# Fitting a nanobody to a Legionellaceae anti-anti-sigma factor

This site on the anti-anti-sigma regulatory factor from Legionellaceae mixes oily and charged side chains across its strands and adjoining loops. A binder must cover the oily surface without leaving nearby charges cut off from water or a partner. All structures and changes in binding described here come from computation, and none is measured.

Target sequence: MSISVKYFDNNILIKISGAFNTVTSLHAQPIFNELTEHIDRNIIIDLSKATRIDTSGIGALVFLFKRLRMAGYALELIGLHGQPLRKLKSLGLNQTMLIHPIV

Starting nanobody: QVQLVESGGGLVQPRGSLRLSCAASGFTGPIYLMSWYRQAPGKEREMVSTINALDGDTNYSDSVKGRFTISRDNAKNTVYLHMNSLKPEDTAVYYCNAVGPRENPWGQGTQVTVSS

This is the structural model for those sequences.
């Protein structure tokens, strides 16, 4: 139930731990809004310690993906496994976003 | 071309130790995540450990937590798996995986056998 952001020269790393649900999405929204105001690099989201994601969390990821895509940058999800991986696959999003699951 | 080369597998006694290495080459961009997986006969491939190459954070499956340590060479794209207190249940082919921009290759695997 935490989100952290680190800036690197070529990428922004976002780490999500625990459940990515309605509550976490409300805390993520201002962060994602700020990141999309001046898009200048790709964003990598590390979900290796994420345990669950619901539709609110999915919506936040899709929002970020669309903003980055429009600006010519990529959103890459890494460390997907378990329920978050199954949820994204069930919605067909593993074919529309750059996803690097732990198989 | 992009290549992962595992080494260090072998036969070892229970409670023994082994160090696996995985050297990555040919990546055109940064590596984001390096991981070890294993597959025992008749079982699905499972995650053992990961290391985030950007910030060094590590993750372990519950079955190896406290016994195995993943580490990365600061100067190279090489990842290690230090395996201690080995059990017969750790017998498997161990695979290295690396993730980068549009690249997610797997190594060929190295056999680890723990038998009394």
């Amino acid at each position: 139930m935490s989100i952290s952001v680190k800036y690197f020269d070529n990428n922004i790393l976002i780490k999500i731990s625990g459940a990515f649900n309605t509550v976490t999405s409300l805390h993520a929204q201002p962060i994602f809004n700020e990141l999309t105001e001046h898009i200048d690099r790709n964003i990598i989201i590390d979900l290796s310690k994420a345990t669950r994601i619901d539709t609110s969390g999915i919506g936040a990821l899709v929002f970020l993906f669309k903003r980055l895509r429009m600006a010519g940058y990529a959103l890459e999800l890494i460390g997907l496994h378990g329920q978050p991986l199954r949820k994204l696959k069930s919605l067909g999003l593993n074919q529309t976003m750059l996803i690097h699951p732990i198989v | 071309q992009v290549q992962l080369v595992e080494s260090g597998g072998g036969l070892v006694q229970p409670r023994g130790s082994l160090r696996l290495s995985c050297a990555a080459s040919g990546f055109t961009g940064p590596i984001y995540l390096m991981s070890w997986y294993r597959q025992a006969p008749g079982k699905e491939r499972e995650m053992v450990s990961t290391i985030n190459a950007l910030d060094g954070d590590t993750n372990y499956s519950d079955s190896v937590k406290g016994r195995f340590t993943i580490s990365r060479d600061n100067a190279k794209n090489t990842v290690y798996l230090h395996m201690n207190s080995l059990k017969p249940e750790d017998t498997a082919v161990y695979y290295c995986n690396a993730v980068g921009p549009r690249e997610n290759p797997w190594g060929q695997g190295t056999q680890v056998t723990v038998s009394s």

Numbering runs sequentially along each chain, with no antibody scheme. Each design is compared with its parent, the best design so far.

## CDR2 and its neighbors

The first design is N59R+V99Q. Binder Asn59 grazes target Ser48 and Lys49, while Val99 rests on target His100. Predicted binding is essentially unchanged, and the parent stays. Arg59 hydrogen-bonds to target His81 and Gln99 to the backbone of target Pro101, but these bonds may only repay the cost of displacing water.

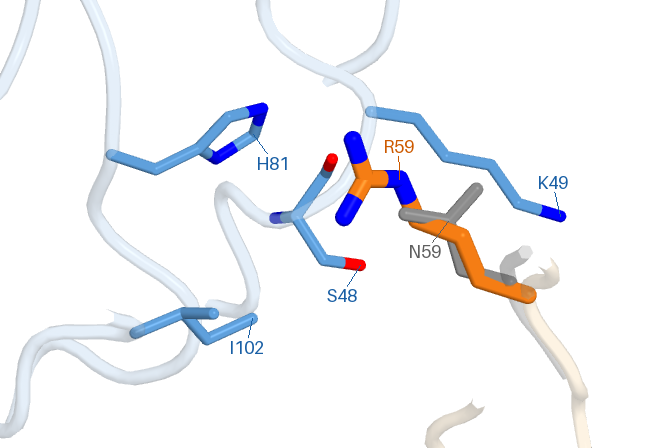
N59R beside target Ser48, Lys49 and His81, with the old side chain gray, the new one orange and target residues blue. Each close-up shows one of several predicted models, with close polar atoms joined by dashes; the text counts only contacts that most of the models share.

T50R+D57N replaces a threonine that skims target Ile102 and an aspartate that forms salt bridges with target Lys15 and Lys49. The pair is expected to reduce affinity greatly, and no reliable binding arrangement emerges. Removing an acid and adding a base both plausibly work against these lysines.

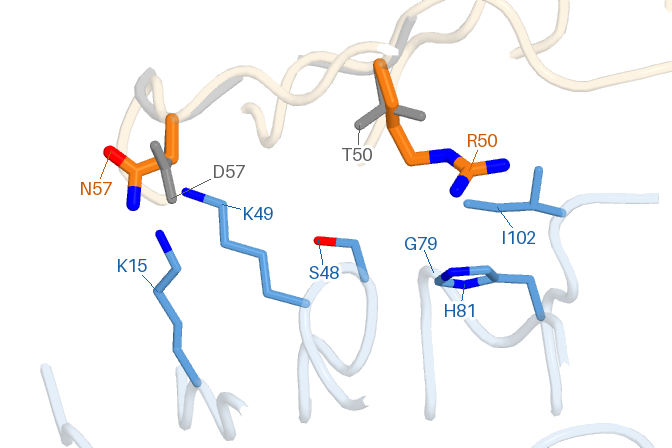
T50R+D57N overlaid on the parent's pose, near target Lys15, Lys49 and Ile102.

In D55S+N59R, binder Asp55, which touches target Leu13 and pairs with Lys15, changes along with the lightly engaged Asn59. By the model, this design is far less likely to bind, and its placement is uncertain. Since Arg59 was tolerated earlier, suspicion falls on the lost salt bridge.

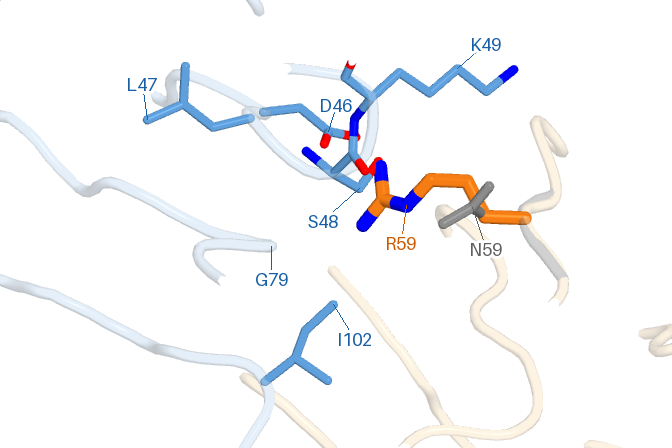
N59R superimposed on the parent's pose, near target Asp46, Ser48 and Lys49.

D55R+N59Y alters the same positions, facing target Lys15 and the Ser48 loop respectively. Predicted binding is much weaker. No dependable complex forms, perhaps because arginine repels the lysine that aspartate attracted, although the tyrosine may contribute.

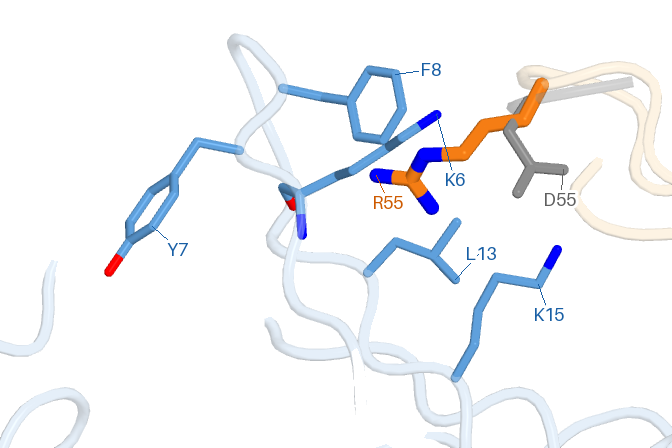
D55R laid onto the parent's pose, beside target Phe8, Leu13 and Lys15.

L33Y+N59T swaps the CDR1 leucine lying against target Ile78, together with Asn59 at the edge of target Ser48. This is expected to reduce affinity. The new contacts are uncertain, but tyrosine may be too bulky for the leucine's space.

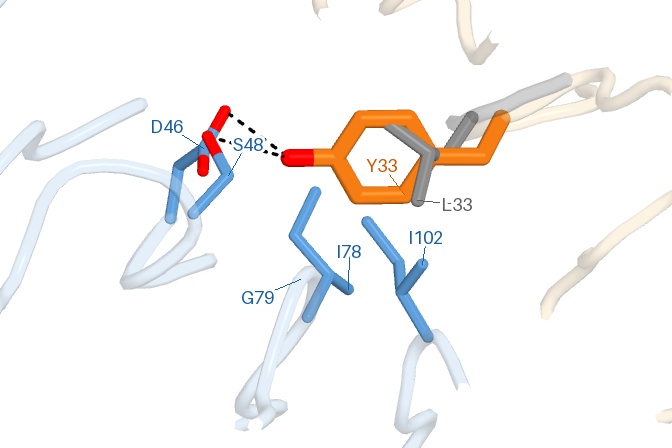
L33Y near target Asp46, Ile78 and Gly79.

## CDR1 and the loops on either side

Y32H+N104S changes binder Tyr32, which covers target Ile44, Glu76 and Ile78, and Asn104, which brushes target His100 and Pro101. Predicted binding is stronger, and this design becomes the parent. His32 keeps the Ile44 contact and hydrogen-bonds to Glu76, while Ser104 hydrogen-bonds to His100. Binder Tyr37, Asn97 and Trp106 also settle against target Pro101, though Tyr37 leaves target Ile102. Smaller side chains may allow a closer fit, but neither swap can be credited alone.

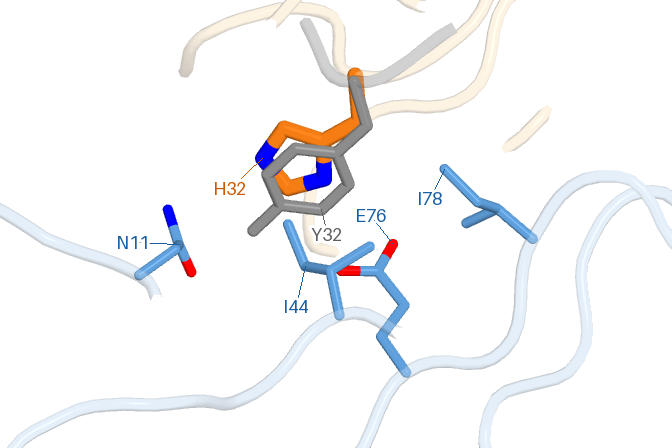
Y32H beside target Ile44, Glu76 and Ile78.

H32Y+N52E replaces the histidine bonded to target Glu76 and the asparagine bonded to target Asp46. The model makes binding far less likely. The nanobody shifts, turning Tyr32 toward target Phe8 and Asn11, and binder Leu54 and Asp55 lose their hold on target Leu13. New salt bridges join binder Glu52 to target Lys15 and binder Glu44 to target Lys89. However, Glu52 also lies near Asp46, and repulsion between these acids may drive the rearrangement.

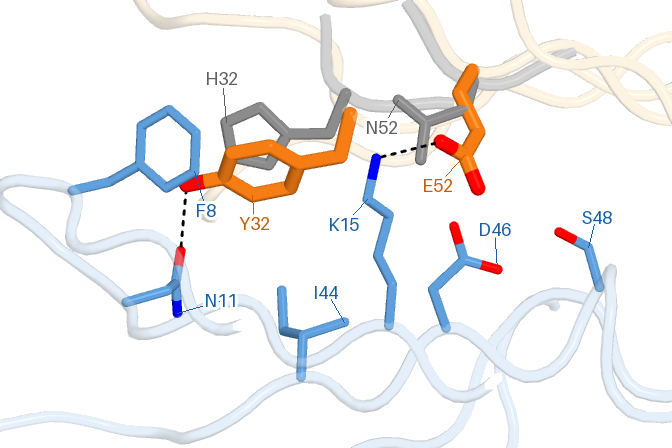
H32Y+N52E with the parent overlaid on the new pose, near target Phe8, Asn11, Lys15 and Asp46.

With D57T+S104Y, the swaps fall on the partner of target Lys15 and Lys49 and on the serine bonded to target His100. A large reduction in affinity is expected, with no trustworthy pose. Lost charge pairing, crowding by tyrosine or both could be responsible.

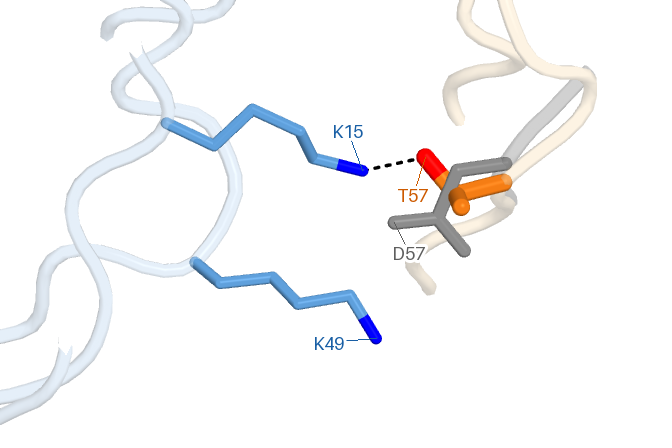
D57T beside target Lys15 and Lys49.

H32Y+E103G exchanges the histidine at target Ile44 and Glu76, along with a CDR3 glutamate that has no steady contact. Predicted binding is weaker. Tyr32 regains its original packing without the hydrogen bond to Glu76, and binder Ser104 no longer packs against target His100. This hints that histidine suits position 32, though the glycine's effect cannot be separated.

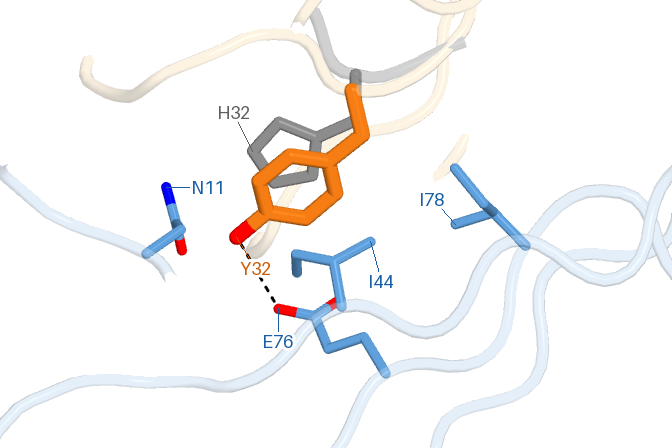
H32Y among target Asn11, Ile44, Glu76 and Ile78.

D55Q+N97Y changes the aspartate paired with target Lys15 and the asparagine resting on target Pro101. The design is much less likely to bind, by the model, and cannot be placed reliably. Glutamine is polar but uncharged, so the missing salt bridge is again a plausible cause, as is added bulk at position 97.

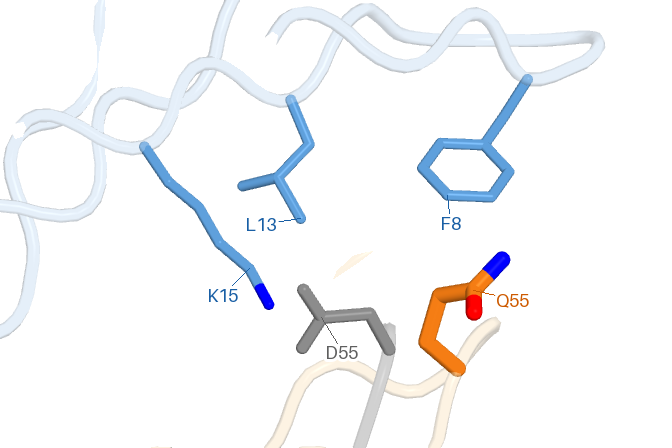
D55Q near target Phe8, Leu13 and Lys15.

## CDR3 and the shared strand surface

P101W replaces the binder's own Pro101, which only just reaches target Glu76. The swap is expected to enhance affinity and passes into the parent. Trp101 spreads across target Asn42, Ile44, Ala74, Glu76 and Leu98. Binder Leu54 also gains contact with target Ile44, and Val99 with target Pro101. This lone swap earns the credit, probably because the broad indole ring buries surface that proline left exposed.

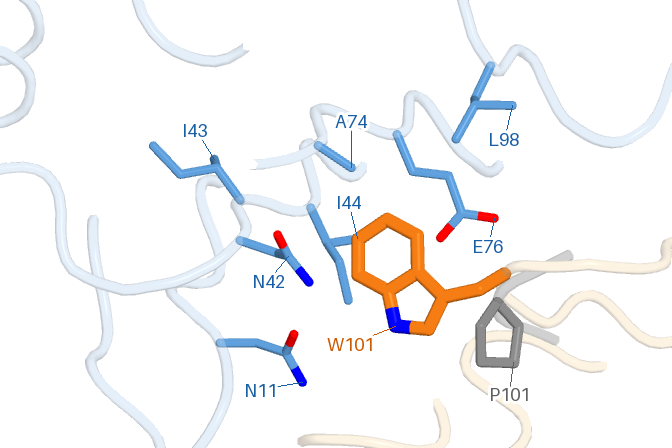
P101W with target Asn42, Ile44, Ala74, Glu76 and Leu98.

L33W+D55K swaps the leucine on target Ile78 and the aspartate at target Leu13 and Lys15. Predicted binding is far weaker, and the geometry is unresolved. Lysine would face a like charge, while tryptophan may overfill the space by Ile78.

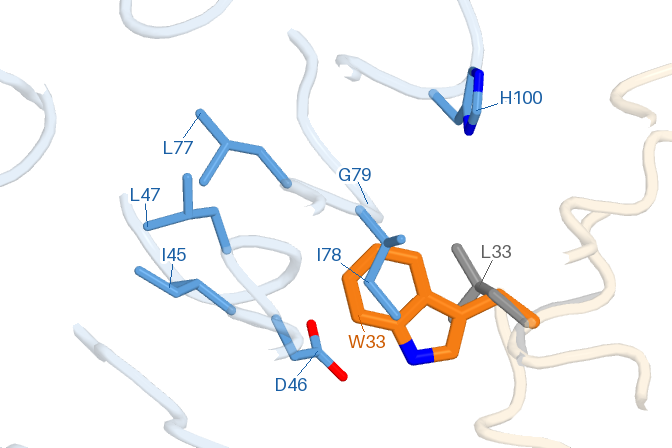
L33W overlaid on the parent's pose, near target Asp46, Ile78 and Gly79.

S104T adds a methyl group to the serine lying against target His100. This is expected to reduce affinity sharply. Thr104 still touches His100, and binder Val99 loses contact with target Pro101. The branched side chain may fit the loop poorly, but the contacts do not explain so large an effect.

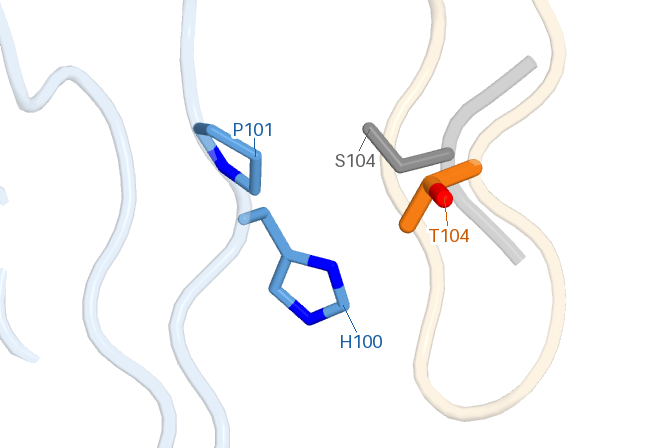
S104T beside target His100 and Pro101.

In N52R+G100L, the old asparagine hydrogen-bonds to target Asp46, and the old glycine skirts target Glu76 and His100. Modelled binding is far weaker, with no convincing pose. Arginine could in principle pair with Asp46, but it may be too long or too near target Lys15, and leucine may distort CDR3.

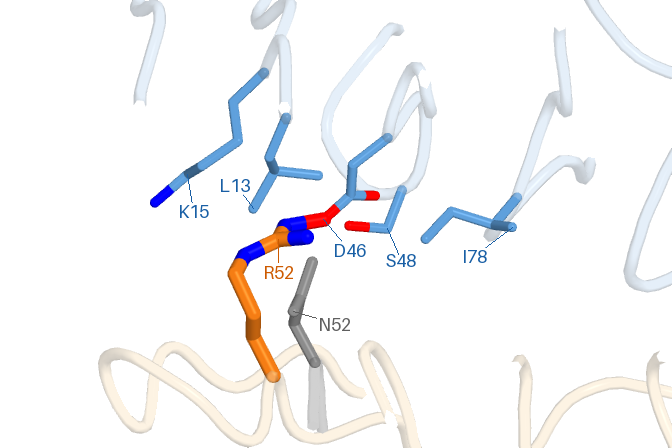
N52R near target Lys15, Asp46 and Ser48.

T50H+V99S changes a threonine now in faint contact with target Ser48 and the valine on target His100 and Pro101. The model finds this design less likely to bind. His50 reaches target Ile102, but Ser99 hardly meets His100, and binder Asn59 stops packing against target Lys49. Since glutamine kept the His100 contact earlier, serine may simply be too short.

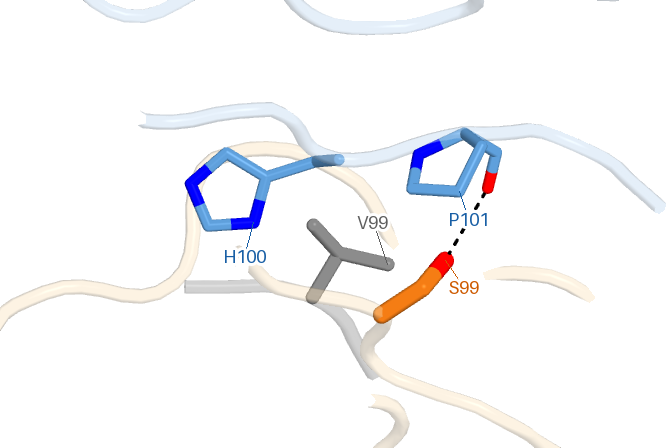
V99S with the parent laid onto the new pose, beside target His100 and Pro101.

G100S+E103G replaces the glycine at the fringe of target Glu76 and His100 and the glutamate with no lasting partner. Predicted binding is stronger, and both swaps are kept. Each new residue touches the target only lightly, while binder Ser104 takes over from Val99 against target Pro101. The contacts offer little explanation, though moving the glycine or removing the charge might help CDR3 settle.

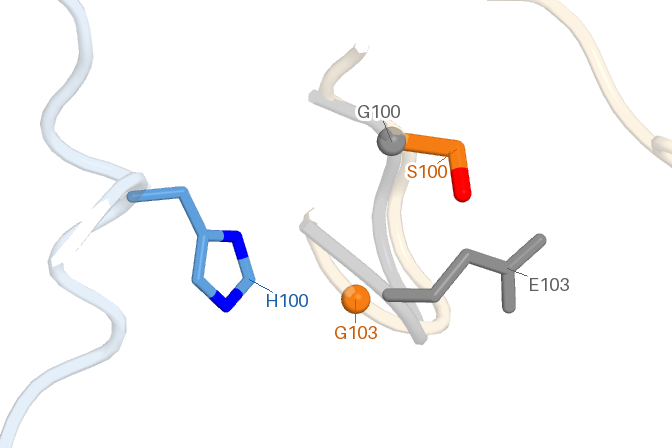
G100S+E103G near target His100.

## The whole interface

The best design carries Y32H+G100S+P101W+E103G+N104S. Its predicted binding is far stronger than that of the starting nanobody, and its interface is modelled with confidence.

Final sequence: QVQLVESGGGLVQPRGSLRLSCAASGFTGPIHLMSWYRQAPGKEREMVSTINALDGDTNYSDSVKGRFTISRDNAKNTVYLHMNSLKPEDTAVYYCNAVSWRGSPWGQGTQVTVSS

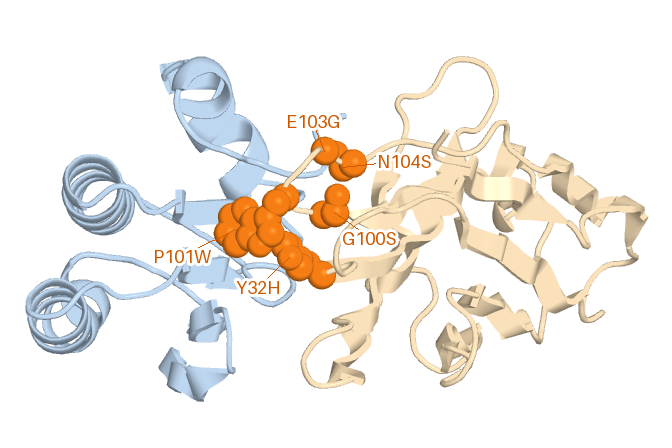
The final complex, with the target pale blue, the binder pale orange and side chains that differ from the start as orange spheres.

The predictions favor aspartates at binder positions 55 and 57, facing target Lys15 and Lys49, and a compact, neutral Asn52 beside target Asp46. Over the oily strands they favor binder Leu33 and Leu54, a broad aromatic ring at 101, and a His32 that can hydrogen-bond to target Glu76. Along the target's tail, from His100 to Val103, they favor a small serine at binder position 104, supported by Val99 and the framework aromatics Tyr37 and Trp106. Binder Ser100 and Gly103 are favored as a pair.

They disfavor neutralizing or reversing the CDR2 acids, and placing large aromatics at 33, longer charged side chains at 52, or threonine at 104. Only the preferences for Trp101 over proline and Ser104 over threonine rest on single swaps. The others are inferred from paired swaps or modelled contacts.